# A nanobody against a Myrnavirus AAA domain, substitution by substitution

The surface this nanobody covers combines helices with a stretch of β-strand. One helix displays aromatic, aliphatic and polar side chains, the strand offers backbone hydrogen bonds, and other helices flank the site. It belongs to a NadR/Ttd14 AAA domain-containing protein from Myrnavirus. All structures and binding changes here are computed, not measured in the lab.

Target sequence: MTLVKVALTGTHGVGKTFIVDNVAALALNEGWQVNIVYSPTRRVKKLGAAYGMKNNMDGDWHFQWHVMSQTQLRAWEAEEYLTEFSSAPDAPKLIIGDRCLWDPCAYTADLLHRIAATSIASADAHRRKNLLEDVYRLGHLTASTDTFWDRVFFKPHHPDHLTPDPDRLDDRDYQLAVEKRFEEILEGRDVGRLDIDRNVAVDELWKWISDQAS

Starting nanobody: QVQLQESGGGLVQAGSSLRLACAATGSGYIITVLGWYRQAPGKQRGMVAIILDSGDANYADSVKGRFTISRDNAKNTVYLQMNSLKPEDTATYYCHAVAYDARLPVDAVTAYWGQGTQVTVSS

Predicted complex (target, then binder):
């Protein structure tokens, strides 16, 4: 009946998973069926390593390309599962994403920004830059034309907190550099902005979601 | 497939403390949230406290500062330390888990509930 699809986007360490898990618990308590689309980052790292994907400069474009592809596929699978295997077909349904296609776009943009800052002249550095540019353009086009999510919500950092992220290095400078890429990429787009306090963000997001069912 | 075993309820006087425990088991499942809900007779079941595997916790306003939730990830066990108990804390307390089957290609989460343990606070 009711199907609401939302994604959280933003740099690492801002509490996206905390918000996702808490909103999912609230929705379940209200009788919703819930599928979560967790970030594919850890799985891409694990499987990529097993099948020879490099984890250095030569491999970072390859990693971002897989993350982009898997992000969209997992979102589609979450909806397919809810529509085909629902145990309560009349219950309201929530798909909530812990990241979306804007996330690998922002991380790829950060890599390109770092390459520009180092003034690398080697042939390997030029090839890496060109591949990252290609991945960024494809990801950005795909994210810009994607109509899967009913709403995307950006979670800004909290100045007093850095939430550990097992998939990313915990570095305030890195967190803020990537956040700057998010803000540049999302400028002018119809994206919701969540409170810096993750507990307030939980309540804001749940209110928005539950309002869609009324 | 997730099973929850509660312990630690009872009858106490106002101002006393109690500690609830809940052990969660579920082969092949990932438990993302553990916590406690409570229900007094004639009332709706309400969240008391929940905790993520990171240790991050969320509390109902009515228990902030008095109750503390903690989690032992090695044992998949959640604890609720209830201090400064009031008669209005009288309820059946239910262990709660949110989990998904890690064998599936999707993370379809489901809520699981324990059988409940009675906490009664007399004045």
């Amino acid at each position: 009946m009711t199907l609401v699809k939302v994604a959280l986007t933003g740099t690492h360490g801002v509490g996206k998973t905390f918000i996702v898990d808490n909103v999912a618990a609230l929705a379940l308590n209200e009788g919703w069926q819930v599928n979560i689309v967790y970030s594919p980052t850890r799985r891409v790292k694990k499987l990529g390593a097993a099948y020879g994907m490099k984890n250095n400069m030569d491999g970072d474009w390859h990693f971002q390309w897989h993350v982009m592809s898997q992000t969209q596929l997992r979102a589609w699978e979450a909806e397919e599962y809810l529509t085909e295997f629902s145990s309560a077909p009349d219950a309201p349904k929530l798909i909530i994403g812990d990241r979306c296609l804007w996330d690998p776009c922002a991380y790829t943009a950060d890599l390109l920004h770092r390459i520009a800052a180092t003034s690398i002249a080697s042939a390997d550095a030029h090839r890496r830059k060109n591949l990252l540019e290609d991945v960024y353009r494809l990801g950005h086009l795909t994210a810009s034309t994607d109509t899967f999510w009913d709403r995307v919500f950006f979670k800004p950092h909290h100045p007093d907190h850095l939430t550990p992220d097992p998939d990313r290095l915990d570095d305030r400078d890195y967190q803020l550099a990537v956040e700057k890429r998010f803000e540049e990429i999302l400028e002018g787009r119809d994206v919701g902005r969540l409170d810096i306090d993750r507990n307030v963000a939980v309540d804001e997001l749940w209110k928005w979601i539950s309002d869609q069912a009324s | 497939q997730v099973q929850l075993q509660e312990s630690g309820g009872g009858l106490v006087q106002a101002g006393s403390s109690l500690r609830l425990a809940c052990a969660a088991t579920g082969s092949g499942y990932i438990i993302t949230v553990l916590g406690w809900y409570r229900q007094a007779p004639g009332k709706q079941r309400g969240m008391v406290a929940i905790i993520l595997d990171s240790g991050d916790a969320n509390y109902a306003d009515s228990v902030k500062g008095r109750f503390t939730i903690s989690r032992d990830n090695a044992k998949n066990t959640v604890y609720l330390q209830m201090n400064s108990l009031k008669p209005e804390d009288t309820a059946t307390y239910y262990c709660h888990a949110v989990a998904y089957d890690a064998r599936l290609p999707v993370d379809a989460v489901t809520a699981y509930w324990g059988q409940g343990t009675q906490v009664t606070v007399s004045s």

Residues are numbered sequentially along each chain, not by an antibody scheme. Every substitution is in the nanobody, and each round is compared with the template, the best design up to that point.

## Round 1

Problem: What is the expected effect of Asn58Gln/Val98Trp on binding?

Solution: It is expected to diminish binding sharply. In the template, CDR2's Asn58 hydrogen-bonds to target Asn22, and CDR3's Val98 rests against target Ala25 and Leu28. The variant cannot be placed reliably. Tryptophan may be too bulky against that helix, but the longer glutamine could also be responsible.

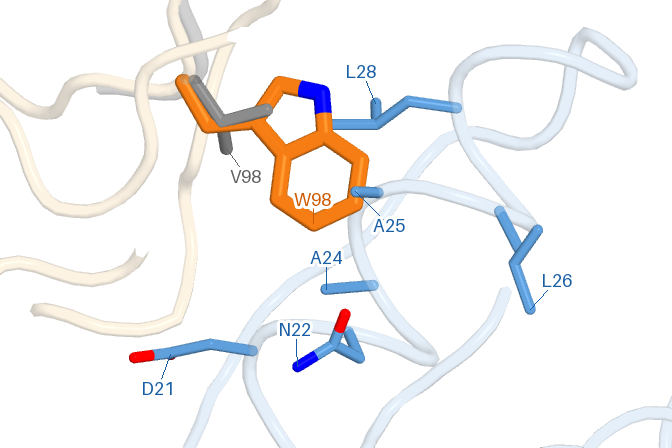
Val98Trp overlaid on the template's pose near target Ala25 and Leu28, with the old side chain gray, the new one orange and target residues blue. Only one of the repeated predictions is pictured each time, with dashes for its possible hydrogen bonds; the text goes by what most predictions agree on, which may be fewer bonds.

## Round 2

Problem: Would the Asn58Thr/Ala111His variant bind less well than the template?

Solution: Yes, far less well, by prediction. Threonine may not reach target Asn22 as Asn58 does, while histidine puts a polar ring where CDR3's small Ala111 meets target Leu28. With no dependable model of the complex, both explanations remain guesses.

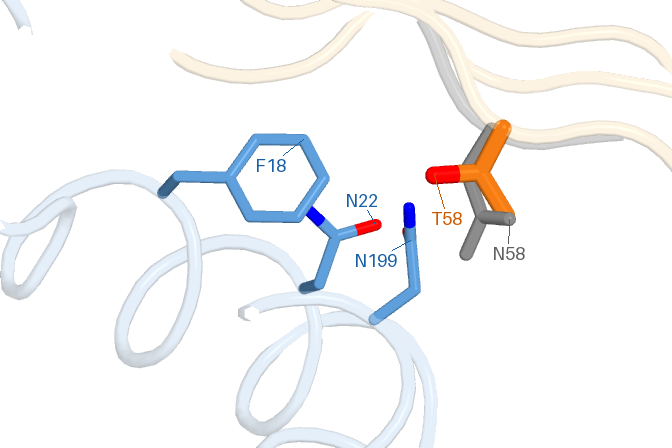
Asn58Thr overlaid on the template's pose, near target Phe18, Asn22 and Asn199.

## Round 3

Problem: Does Pro105Arg/Thr110Leu weaken or strengthen the nanobody's grip?

Solution: It greatly weakens the predicted grip. Both positions are peripheral CDR3 contacts: Pro105 grazes target Arg74 and Glu77, and Thr110 grazes target Leu28. Such light contacts do not explain why the variant's placement becomes uncertain. Perhaps the loop relies on proline's rigidity.

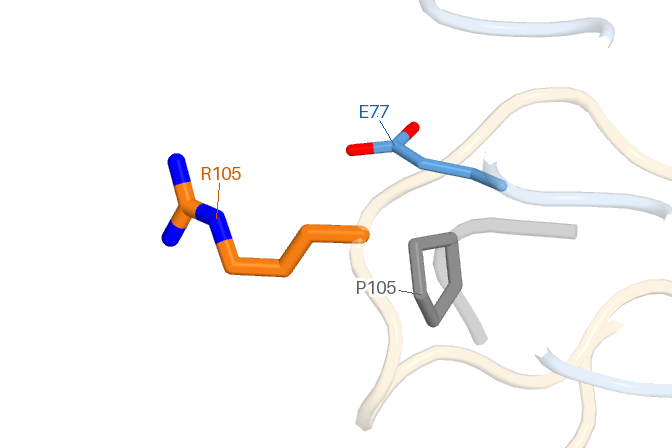
Pro105Arg beside target Glu77.

## Round 4

Problem: Does Asp56Met/Tyr100Asp improve binding, or is it a liability?

Solution: It is a serious predicted liability. CDR2's Asp56 lies against target Phe18 and forms a salt bridge with target Arg198, while CDR3's Tyr100 leans on target Tyr38. Methionine cannot supply the charge, nor aspartate the aromatic surface. Either loss might explain why no convincing complex emerges.

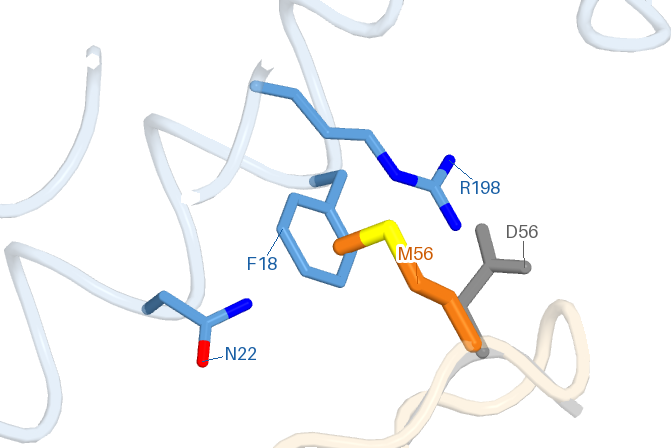
Asp56Met overlaid on the template's pose, near target Phe18, Asn22 and Arg198.

## Round 5

Problem: How is Leu104Arg expected to affect binding?

Solution: It is expected to diminish binding. CDR3's Leu104 only brushes target Tyr81, whereas arginine lies against that residue and hydrogen-bonds to it. The added contact does not explain the decline, though moving a charged group out of water can cost more than a hydrogen bond repays.

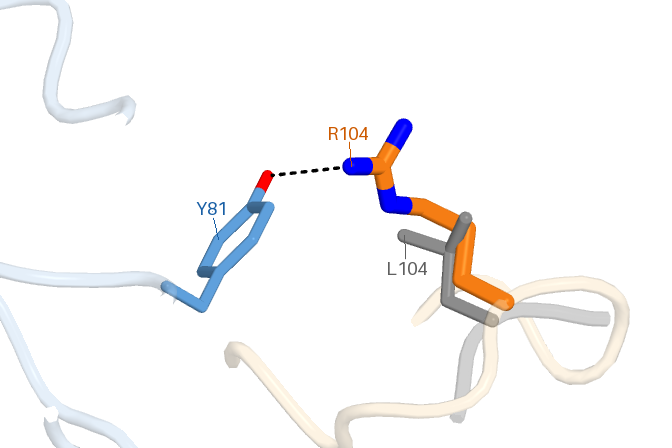
Leu104Arg beside target Tyr81.

## Round 6

Problem: Would Asp56Leu/Ala57Val leave the nanobody binding less well?

Solution: Yes, much less well in the prediction, with no trustworthy binding arrangement. Leucine removes Asp56's salt bridge to target Arg198, and valine enlarges a CDR2 residue that scarcely reaches target Phe18. Losing the acid is a plausible link with round 4, although neither round changes it alone.

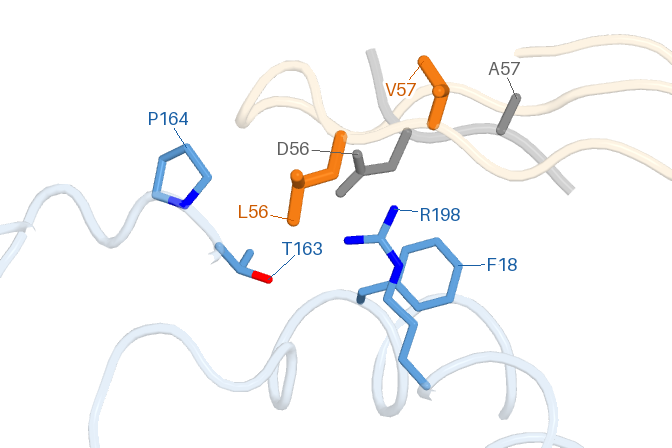
Asp56Leu/Ala57Val with target Phe18, Thr163, Pro164 and Arg198.

## Round 7

Problem: Does Asn58Gln/Tyr100Glu loosen or tighten the hold on the target?

Solution: It loosens the predicted hold considerably, leaving the nanobody's position unresolved. Glutamine lengthens the side chain that bonds to target Asn22, and glutamate replaces the ring touching target Tyr38. Gln58 and an acid at position 100 have each appeared in an earlier setback, so neither can be singled out.

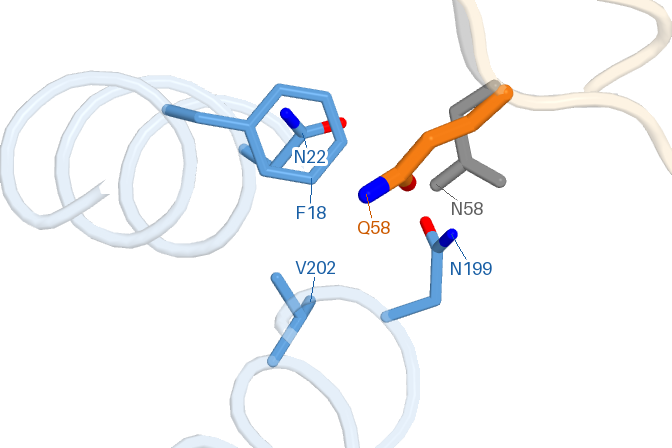
Asn58Gln overlaid on the template's pose, near target Phe18, Asn22, Asn199 and Val202.

## Round 8

Problem: Is Val98Gly an improvement or a liability?

Solution: It is a major predicted liability, and the variant has no credible placement. Glycine removes the side chain that covers target Ala25 and Leu28, and makes the backbone more flexible. Together with the tryptophan pair in round 1, this suggests that a medium-sized hydrophobic residue suits this spot.

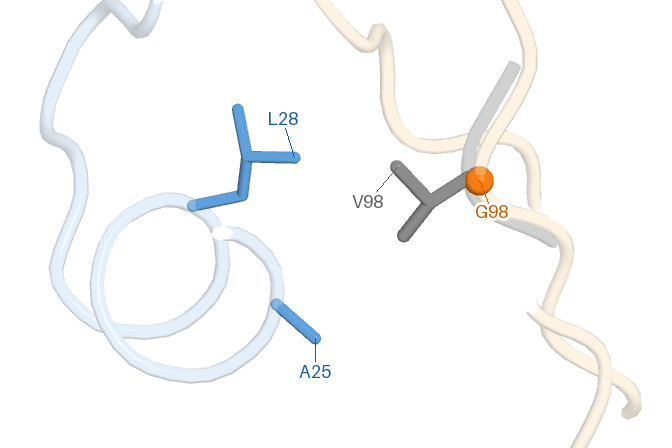
Val98Gly overlaid on the template's pose, facing target Ala25 and Leu28.

## Round 9

Problem: What should we expect from Asp107Asn/Val109Met?

Solution: It is expected to enhance binding. These CDR3 positions pair backbone to backbone with the target strand, 107 with Ile36 and 109 with Val34. Asn107 keeps that pairing and the contact with target Tyr38, and adds a hydrogen bond to the backbone of target Ile36. Its amide can donate a hydrogen bond, which a charged aspartate cannot.

Met109 retains valine's backbone bond and its contacts with target Val34 and Ile36, but gives up target Leu28. The extra bond may explain the gain, though the credit belongs to the pair. Both substitutions enter the template.

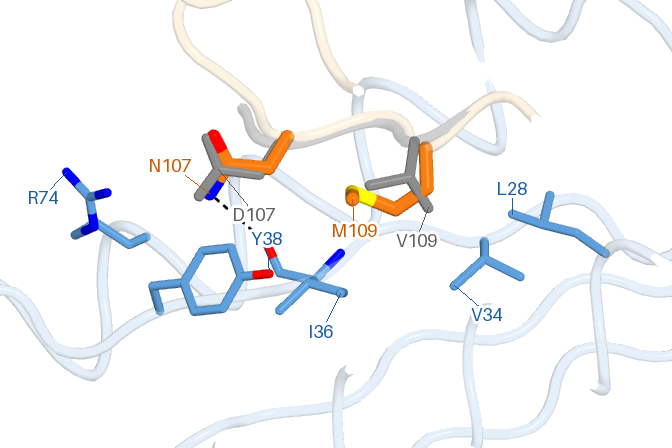
Asp107Asn/Val109Met with target Leu28, Val34, Ile36, Tyr38 and Arg74.

## Round 10

Problem: Would the Leu52Ile/Asn58Asp variant bind less well than the template?

Solution: Yes, it is predicted to bind less well. CDR2's Leu52 touches target Phe18 and Asp21, while isoleucine keeps only Phe18. Asn58 now merely skims target Phe18, Asn22 and Asn199, whereas aspartate settles against Phe18 and hydrogen-bonds to Asn199. Nanobody Thr32 also gains contact with target Tyr38. The lost contact or the added charge may outweigh these gains, and the template stays.

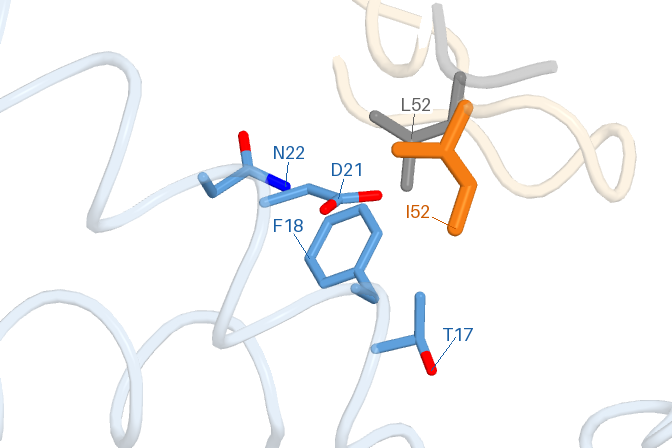
Leu52Ile near target Thr17, Phe18, Asp21 and Asn22.

## Round 11

Problem: Does Asn107Ile weaken or strengthen the grip?

Solution: It weakens the modelled grip severely. Isoleucine preserves the backbone pairing and nestles against target Ile36 and Tyr38, but cannot make asparagine's additional hydrogen bond. Target Tyr38 also loses contact with nanobody Tyr100 and meets Met109 instead. Hydrophobic contact seems a poor replacement for a polar side chain here.

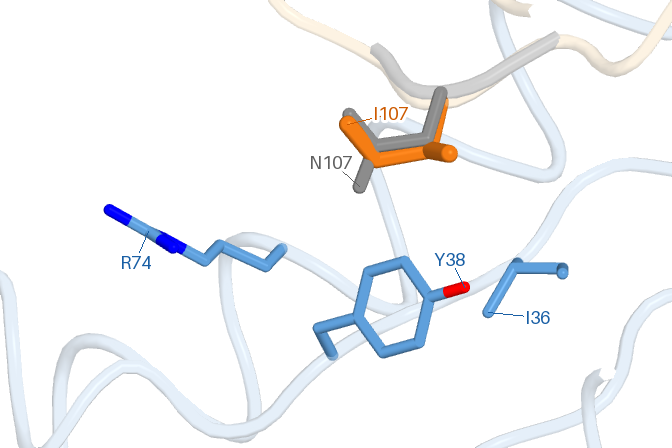
Asn107Ile with target Ile36, Tyr38 and Arg74.

## Round 12

Problem: Does Asn107Pro help binding or harm it?

Solution: It is predicted to do great harm, and the complex no longer models reliably. Proline lacks both asparagine's side-chain amide and a backbone NH. It probably disrupts the pairing with target Ile36, and may bend CDR3 away from the strand.

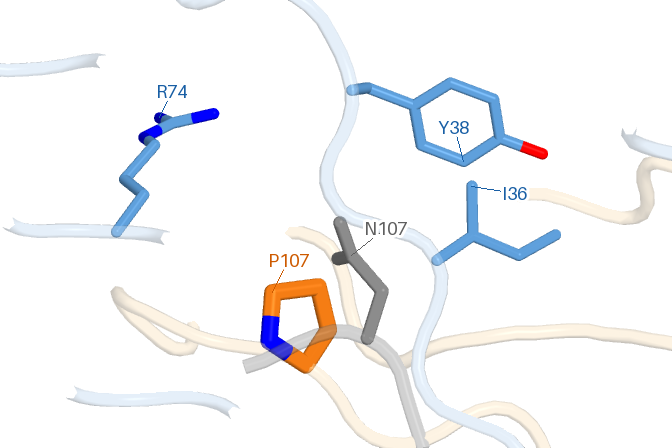
Asn107Pro near target Ile36, Tyr38 and Arg74.

## Round 13

Problem: What is the expected effect of Ile50Thr/Ala108Phe?

Solution: It is expected to enhance binding. In CDR3, Ala108 touches only target Tyr81, while phenylalanine spans target Gln33 and Asn35 on the strand and Tyr81 and Leu82 on a helix. In CDR2, threonine grazes target Asn22 just as isoleucine does. The ring's broader coverage is the likelier cause, although it is not tested alone. Both substitutions are carried forward.

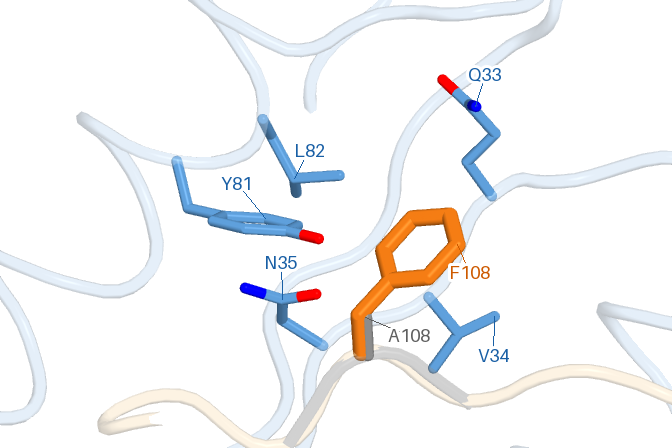
Ala108Phe among target Gln33, Val34, Asn35, Tyr81 and Leu82.

## Round 14

Problem: Would the Ala102Pro variant bind less well than the template?

Solution: No, it is predicted to bind better. Neither residue makes steady contact with the target from this CDR3 position. Elsewhere, nanobody Thr50 gains a hydrogen bond to target Asn22, Asp56 closes against target Arg198, and Asn58 meets target Phe18. Framework Tyr37 loses a hydrogen bond to target Asn29. Proline may stiffen the loop and subtly reseat the nanobody. It joins the template.

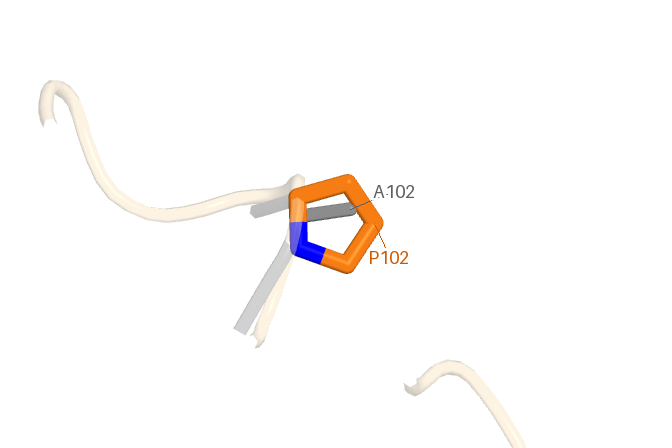
Ala102Pro, with no target residue close enough to be drawn.

## Round 15

Problem: Does Ala111Val loosen or tighten the nanobody's hold?

Solution: It loosens the predicted hold substantially. Valine touches target Leu28 as alanine does. Nanobody Tyr37 and His96 gain hydrogen bonds to target Asn29 and Met109 reaches target Leu28, but Thr50 loses its bond to target Asn22. The extra bulk may shift the nanobody along the helix. A preference for a small residue would also fit the histidine pair in round 2.

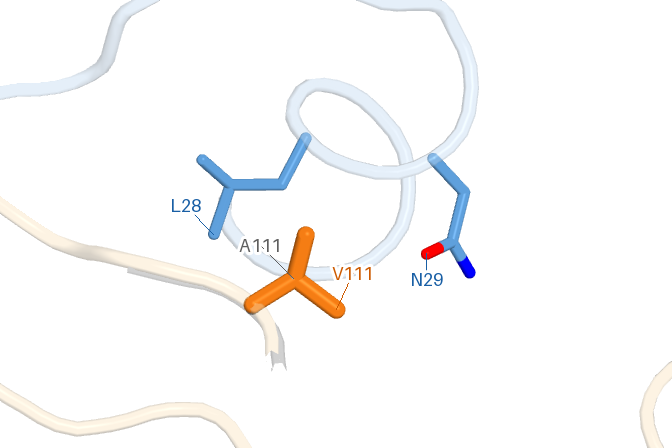
Ala111Val beside target Leu28 and Asn29.

## Round 16

Problem: Does Asp56Tyr/Asn107Leu improve binding, or is it a liability?

Solution: It is a large predicted liability, with no well-defined complex. Tyrosine cannot form Asp56's salt bridge to target Arg198, and leucine cannot form Asn107's side-chain bond to the backbone of target Ile36. Both changes echo earlier setbacks, but their shares cannot be separated.

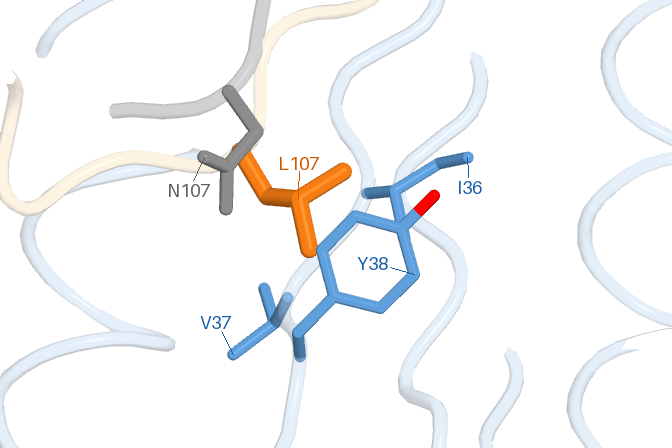
Asn107Leu overlaid on the template's pose, near target Ile36, Val37 and Tyr38.

## Round 17

Problem: How is Val106Pro/Phe108Ile expected to affect binding?

Solution: It is expected to diminish binding greatly. Proline keeps Val106's contacts with target Glu77 and Tyr81 and adds target Ala78. Isoleucine retains target Tyr81 but loses Phe108's reach to target Gln33 and Leu82. That shrinking coverage is a likely cause, though proline could also strain the backbone beside the strand pairing.

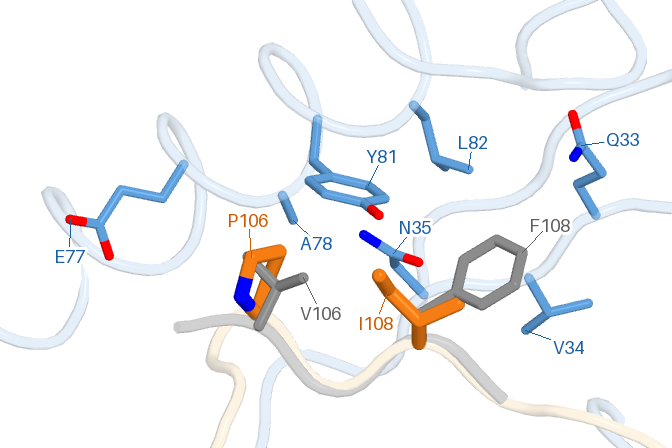
Val106Pro/Phe108Ile with target Gln33, Asn35, Glu77, Ala78, Tyr81 and Leu82.

## The resulting design

The best design is the round 14 template, carrying Ile50Thr/Ala102Pro/Asp107Asn/Ala108Phe/Val109Met. It is predicted to bind far better than the starting nanobody, and its interface is modelled with confidence.

Final sequence: QVQLQESGGGLVQAGSSLRLACAATGSGYIITVLGWYRQAPGKQRGMVATILDSGDANYADSVKGRFTISRDNAKNTVYLQMNSLKPEDTATYYCHAVAYDPRLPVNFMTAYWGQGTQVTVSS

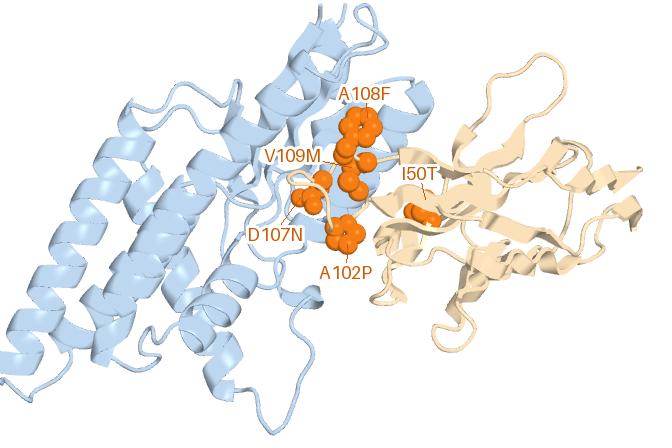
The final complex, with the target pale blue, the nanobody pale orange and side chains that differ from the start as orange spheres.

## What this target wants

The predictions favor a CDR3 that pairs with the target strand at Val34 and Ile36. Along that stretch, they favor a hydrogen-bonding amide at nanobody position 107, an aromatic ring at 108 reaching target Gln33, Tyr81 and Leu82, and a hydrophobic residue such as methionine at 109. Proline suits position 102, away from the interface.

Against target Ala25 and Leu28, the favored nanobody residues are a valine at 98 and a small alanine at 111. The best design also keeps nanobody Tyr100 against target Tyr38, Leu52 and Asn58 against target Phe18, Thr50 bonded to target Asn22, and Asp56 paired with target Arg198. Evidence for these last positions comes from paired substitutions, so it is less certain.

The predictions argue against isoleucine or proline at nanobody position 107, glycine at 98, extra bulk at 111 and arginine at 104, and more tentatively against removing the acid at 56 or the rings at 100 and 108. New contacts alone are a poor guide, since several variants gain them and still lose predicted binding.